Designing a minibinder for a Bacillus CdiI protein

The target is a CdiI immunity protein domain-containing protein from Bacillus.

Target sequence: MEKVKNESLEEVSNFLSCYFHQDYDSMESAYEELLNEESRQYLISLVPLLRNFINNDWTIEEKNTLIDECADGVYFPYYEISPLEWLKQVTKKIELYVNR

Starting binder: SNEDRAVRLAIYFLLSRIILSKFLYPPEYRDRFQELYDQAKQLLEDFRAGRITREEAIERIIEILRQYIALVEEVERELAQ

Predicted structure:
């Protein structure tokens, strides 16, 4: 795989594992931590990395599995959406925040 | 505590790297990365439960990381052949 793509995937997996790990309380608390602890510049740079992963050429199953393993604090059946659809919503929320 | 959070964060970072390696390298290496993942996961559980100290957790993080790096180097050499 290309080195640039691997570095982008590293940032996505780090983001998911750090903020949506098994010690995760709730979506609301995870967002508060993310928005309080990270600079606006980091969040601006994160959005295209997340969108690149969402849109890359992995299968939907591969994407869902990576998201589920990294964000292991999130119980996806509760949200009634796939891990990939969940990540699209998270990305949109971050994008709306940074464009305020 | 901030120190305990820093240790947990280091473990989450380690888990993230091992998880990604399971996807990036050919499937025949998956079990070897899984063994390291299981060790890092057990480490996290031991630390969260208070079964090991912060210092012991740091020592185990370093050891798992060393093994992970060695595995990556081994896999990369095999792929280059």
């Amino acid at each position: 795989m290309e080195k640039v793509k691997n570095e982008s995937l590293e940032e996505v997996s780090n983001f998911l594992s750090c903020y949506f790990h098994q010690d995760y309380d709730s979506m609301e608390s995870a967002y508060e931590e993310l928005l309080n602890e990270e600079s606006r510049q980091y969040l601006i740079s994160l959005v295209p990395l997340l969108r690149n992963f969402i849109n890359n050429d992995w299968t939907i199953e591969e994407k869902n599995t990576l998201i589920d393993e990294c964000a292991d604090g999130v119980y996806f059946p509760y949200y009634e959406i796939s891990p990939l659809e969940w990540l699209k919503q998270v990305t949109k929320k971050i994008e709306l925040y940074v464009n305020r | 505590s901030n120190e305990d959070r820093a240790v947990r964060l280091a473990i989450y970072f380690l888990l993230s790297r091992i998880i990604l390696s399971k996807f990036l390298y050919p499937p025949e290496y998956r079990d070897r990365f899984q063994e390291l993942y299981d060790q890092a996961k057990q480490l996290l559980e031991d630390f969260r439960a208070g079964r090991i100290t912060r210092e012991e957790a740091i020592e185990r993080i370093i050891e798992i990381l060393r093994q992970y790096i060695a595995l990556v180097e081994e896999v990369e050499r095999e792929l280059a052949q």

All structures here are computed, and each mutation's effect is judged from the predicted interface rather than measured.

Problem: How does the starting binder, the first template, respond to lysine in place of Arg5 and arginine in place of Leu24?

Solution: The pair is predicted to be damaging. Lys5 keeps the salt bridge to target Glu33 and adds one to target Glu37. However, Leu24 rested against target Asn6, whereas Arg24 only grazes the target's N-terminal residues. Either mutation could be responsible.

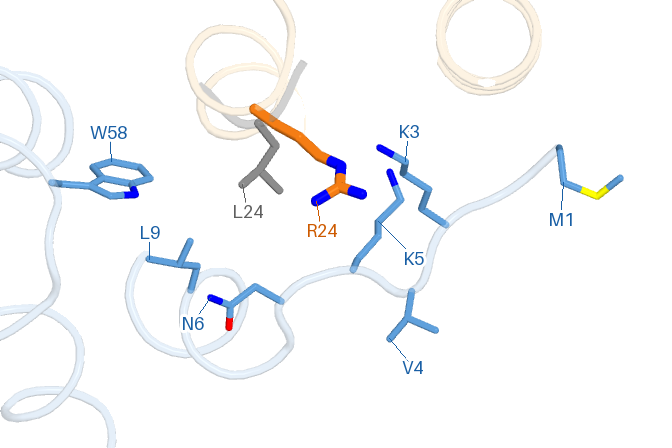
Arginine (orange) in place of Leu24 (gray), with target residues including Lys5 and Asn6 in blue. Throughout, dashed lines are the polar contacts of just the one model drawn; the discussion ignores those that don't recur across predictions.

Problem: What about histidine in place of Arg5 and lysine in place of Arg48?

Solution: This round is predicted to be deleterious. Lys48 preserves the salt bridge to target Asp23, but His5 hardly reaches target Glu33, so that lost charge pair is a plausible cause.

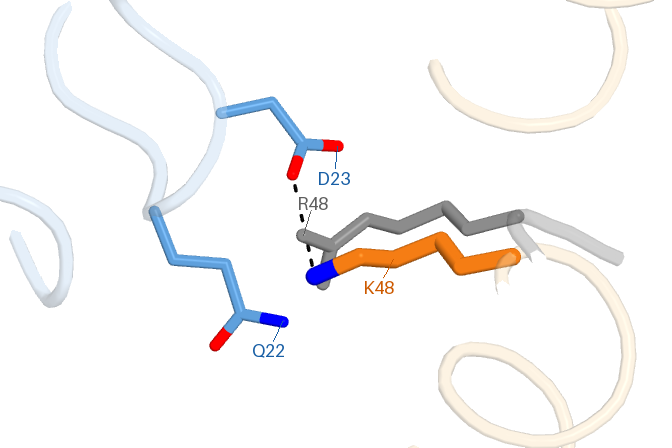
Lysine in place of Arg48, beside target Gln22 and Asp23.

Problem: What does glutamine in place of Tyr12 do?

Solution: It is predicted to be severely damaging. From the first helix, tyrosine lies against target His21 and hydrogen-bonds to it and target Asp23. The variant cannot be placed reliably, suggesting that an amide poorly replaces the ring and hydroxyl.

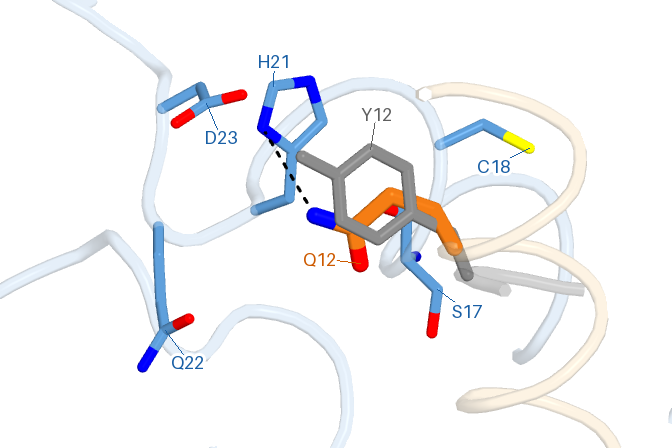
Glutamine in place of Tyr12, near target His21 and Asp23.

Problem: How do glutamate in place of Gln34 and leucine in place of Arg48 fare?

Solution: These second-helix mutations are predicted to be advantageous, and both enter the template. Position 34 has no stable target contact before or after. Leu48 still leans on target Asp23 but gives up the salt bridge. The contacts do not explain the gain.

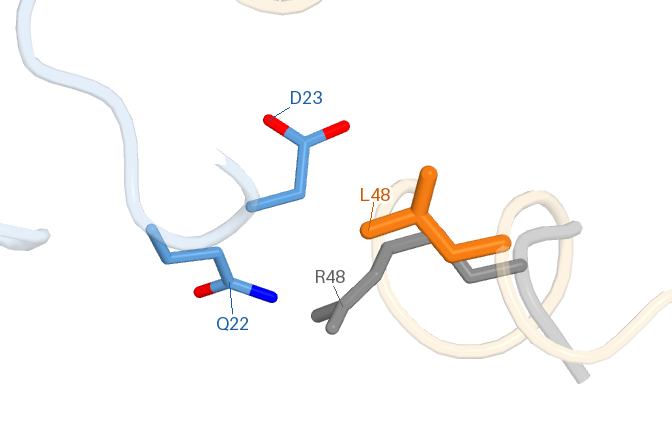
Leucine in place of Arg48, beside target Gln22 and Asp23.

Problem: What follows from tyrosine in place of the binder's Leu9 and glycine in place of its Leu20?

Solution: The prediction is strongly deleterious, with no dependable binding arrangement. Binder Leu9 touched target Cys18, while Leu20 covered the target's Leu9, Glu10 and Leu66. Glycine removes that nonpolar bulk and may loosen the helix; tyrosine may also cause crowding.

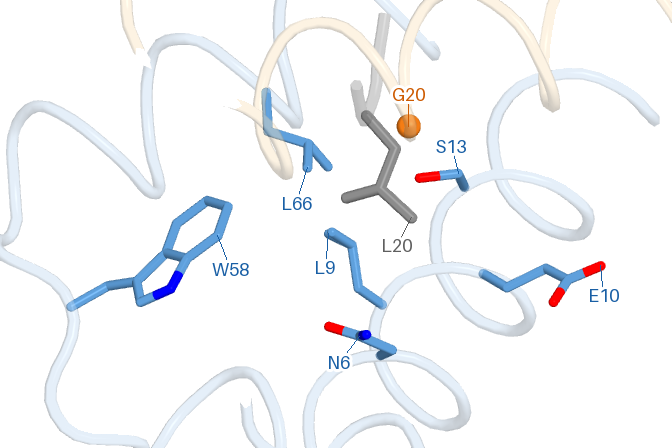
Glycine in place of Leu20, facing the target's Leu9, Glu10 and Leu66.

Problem: What happens with asparagine in place of Ser16 and lysine in place of Leu24?

Solution: Together they are predicted to be highly damaging, and the binder's placement becomes uncertain. Ser16 sat against target Ser13 and hydrogen-bonded to target Asn14, while Leu24 only brushed the target. Asparagine may be too large, though this round cannot separate the mutations.

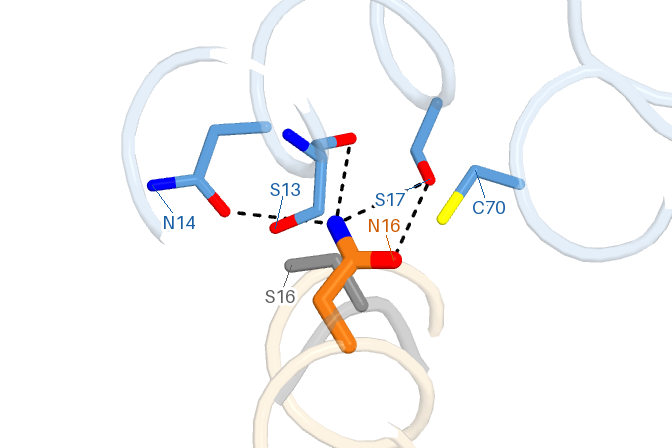
Asparagine in place of Ser16, near target Ser13 and Asn14.

Problem: How does leucine in place of Phe23 compare?

Solution: It is predicted to be deleterious. The ring spanned the target's Trp58, Glu62, Thr65 and Leu66. Leucine retains Thr65 and Leu66, apparently too small to cover the whole patch.

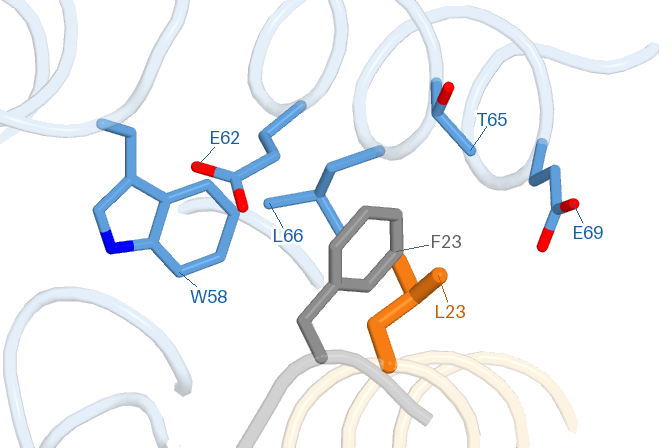
Leucine in place of Phe23, beside target Trp58, Thr65 and Leu66.

Problem: And glutamate in place of Phe23?

Solution: This mutation is predicted to be severely deleterious, and no trustworthy complex emerges. A carboxylate is probably ill suited to the nonpolar surface of target Trp58 and Leu66 that the ring covered.

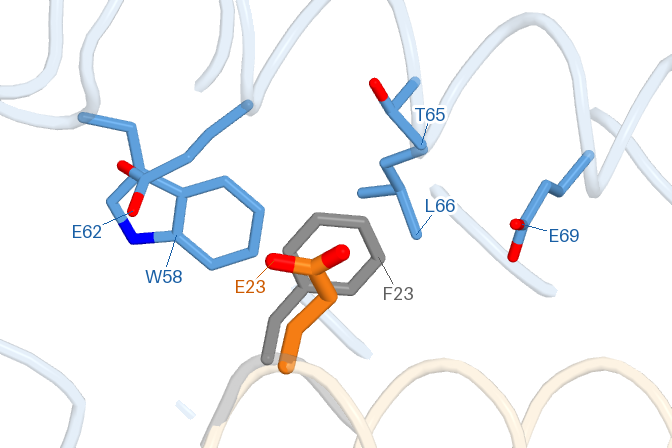
Glutamate in place of Phe23, overlaid on the template's pose near target Trp58 and Leu66.

Problem: What comes of phenylalanine in place of Tyr12 and leucine in place of Lys22?

Solution: A strongly damaging effect is predicted, without a reliable pose. Phenylalanine lacks the hydroxyl for hydrogen bonding to target His21 and Asp23, and leucine cannot reproduce lysine's salt bridge to target Glu69. Both losses may matter.

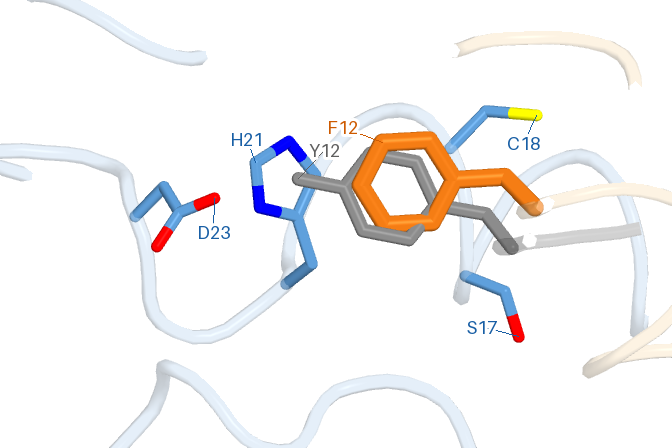
Phenylalanine in place of Tyr12, near target His21 and Asp23.

Problem: What does asparagine in place of Lys22 do?

Solution: It is predicted to be highly deleterious. The short, neutral side chain loses the salt bridge to target Glu69 and finds no lasting partner, suggesting that reach and positive charge matter here.

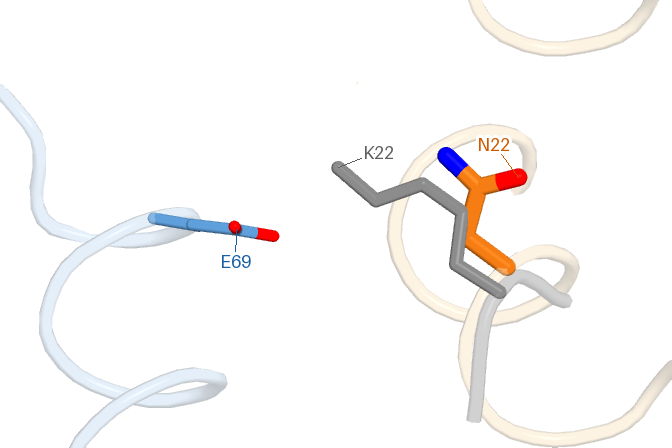
Asparagine in place of Lys22, with target Glu69.

Problem: How do glutamate in place of Phe13 and glycine in place of Ser16 fare?

Solution: The pair is predicted to be beneficial and joins the template. Glu13 lies against target Asn14 and Cys18, as phenylalanine did. Gly16 loses serine's hydrogen bond to target Asn14 and only skims the surface, while Tyr12 gains a backbone hydrogen bond with target Ser17. Glycine may let the helices settle closer, but neither mutation can be credited alone.

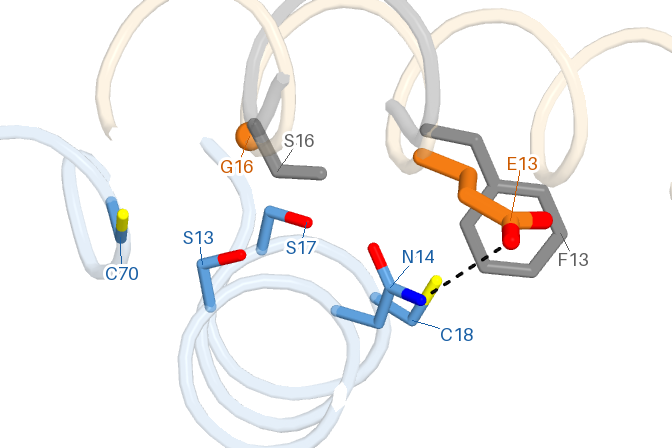
Glutamate in place of Phe13 and glycine in place of Ser16, facing target Ser13, Asn14, Ser17 and Cys18.

Problem: What about alanine in place of both Arg17 and Leu20?

Solution: This round is predicted to be severely damaging. Ala17 touches target Glu10 without arginine's salt bridge, and Ala20 falls short of target Trp58 and Leu66. A new backbone hydrogen bond from Ala17 to target Asn14 apparently cannot compensate.

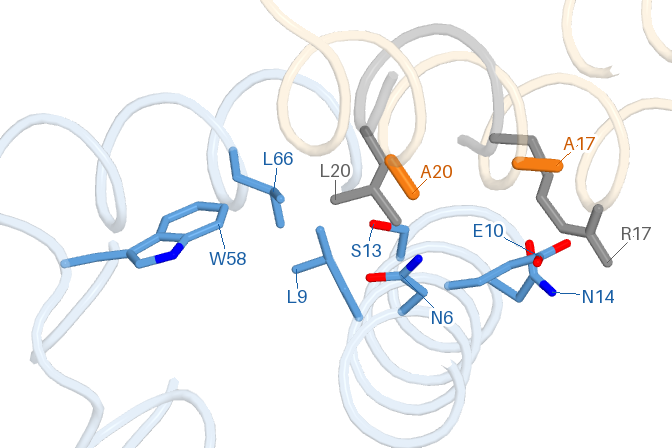
Alanine in place of Arg17 and Leu20, near target Glu10, Trp58 and Leu66.

Problem: How does lysine in place of Arg17 compare?

Solution: The swap is predicted to be damaging. Lysine keeps the charge but loses the salt bridge, merely brushing target Glu10 and Asn14. Arginine's longer reach and forked tip probably fit better.

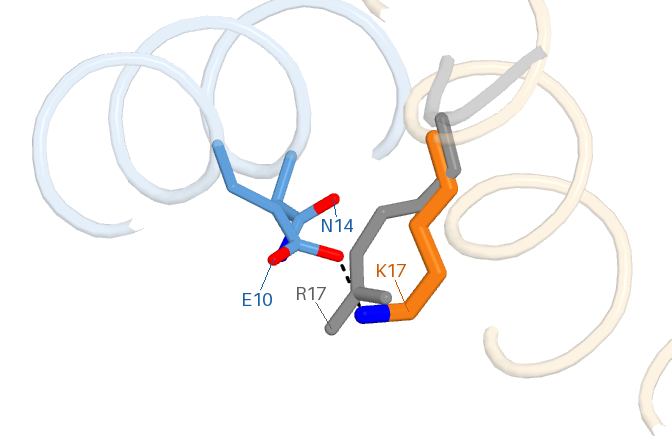
Lysine in place of Arg17, beside target Glu10 and Asn14.

Problem: What happens with glutamine in place of Tyr12 and tryptophan in place of Leu20?

Solution: The combination is predicted to be strongly deleterious. Gln12 keeps a hydrogen bond to target His21 but loses the one to target Asp23. Trp20 reaches target Asn6 while leaving target Ser13 and Leu66. Glutamine was very damaging alone, so tryptophan's own effect is unclear.

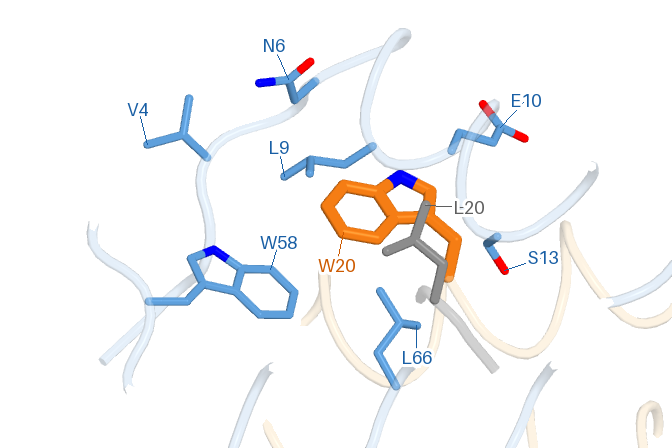
Tryptophan in place of Leu20, among target Asn6, Leu9, Glu10 and Trp58.

Problem: What does isoleucine in place of Leu44 do?

Solution: It is predicted to be advantageous and is carried into the template. On the second helix, leucine rested on target Gln22, whereas isoleucine just grazes target Asp23. Elsewhere, Arg5 gains a hydrogen bond to target Tyr19, and Gly16 gains backbone hydrogen bonds with target Ser13 and Ser17. The benefit may come indirectly, from reseating the first helix.

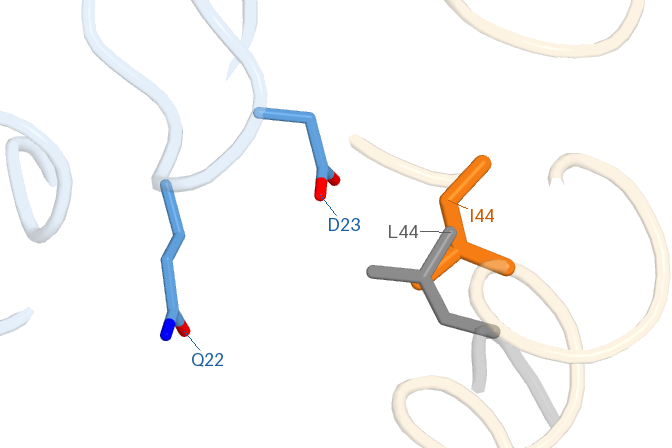
Isoleucine in place of Leu44, beside target Gln22 and Asp23.

Problem: What follows from asparagine in place of Gly16?

Solution: A highly damaging effect is predicted. Asparagine makes its own hydrogen bonds to target Ser13 and Ser17, but Tyr12 loses its bond to target His21, and Glu13 parts from target Asn14. Extra bulk here seems to displace neighboring contacts.

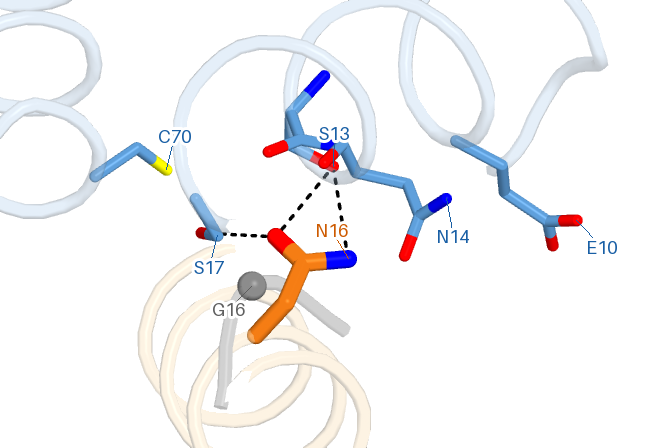
Asparagine in place of Gly16, facing target Ser13, Asn14 and Ser17.

Problem: How do glycine in place of Asn2 and isoleucine in place of Val75 fare?

Solution: They are predicted to be neutral, and the template stays unchanged. Neither position, in the first and third helices respectively, holds a steady target contact before or after.

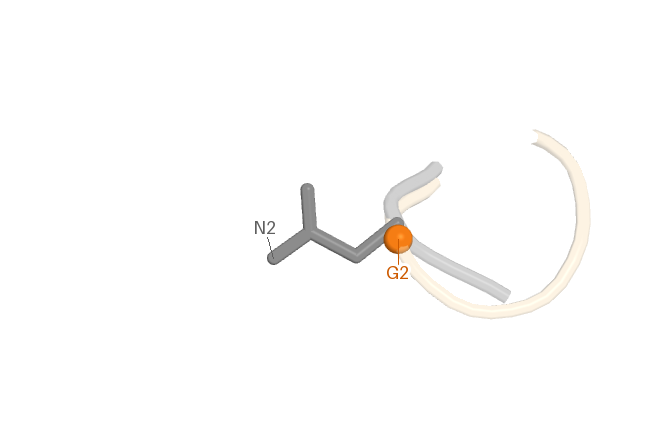
Glycine in place of Asn2, with no target residue near enough to draw.

Problem: What about arginine in place of Tyr12 and valine in place of Arg17?

Solution: This round is predicted to be severely deleterious. Arg12 forms a salt bridge with target Asp23 but lacks tyrosine's hydrogen bond to target His21, and Val17 loses hold of target Glu10. Either loss could outweigh the new charge pair.

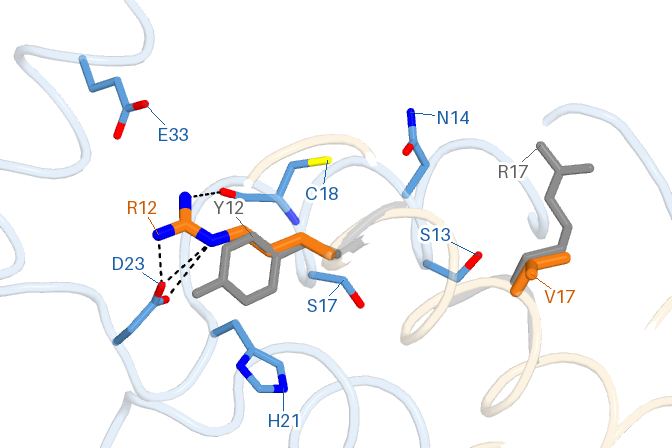
Arginine in place of Tyr12 and valine in place of Arg17, near target Asn14, His21 and Asp23.

The best design carries Glu13, Gly16, Glu34, Ile44 and Leu48, and is predicted to be far better than the start.

Final binder: SNEDRAVRLAIYELLGRIILSKFLYPPEYRDRFEELYDQAKQLIEDFLAGRITREEAIERIIEILRQYIALVEEVERELAQ

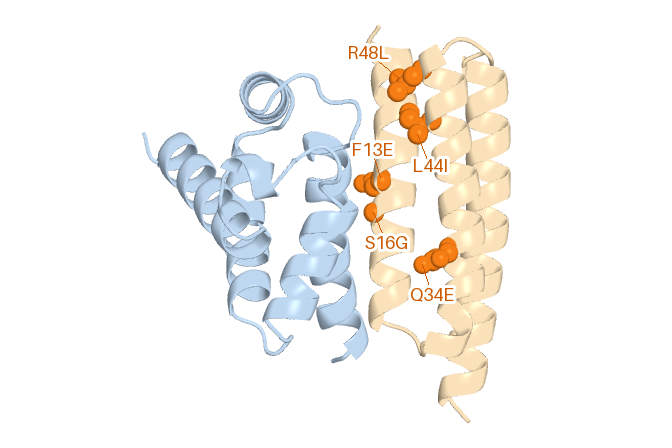
The final complex, with the target pale blue, the binder pale orange and the mutated side chains as orange spheres.

The predictions favor an interface carried by the binder's first helix. Tyr12 offers a ring and hydroxyl to the target's His21 and Asp23, while nonpolar Leu20 and aromatic Phe23 cover the patch around target Trp58 and Leu66. Long, positive side chains meet acidic partners: Arg17 with target Glu10, Lys22 with target Glu69 and, less certainly, Arg5 with target Glu33. Position 16 does best small, with glycine favored alongside Glu13. On the second helix, the predictions prefer Ile44 near the target's Gln22–Asp23 loop, and Leu48, tested only with Glu34.

They disfavor asparagine at position 16, a smaller or charged side chain at 23, and combinations that shrink Leu20, along with replacing Tyr12 or breaking the salt bridges of Arg17 and Lys22.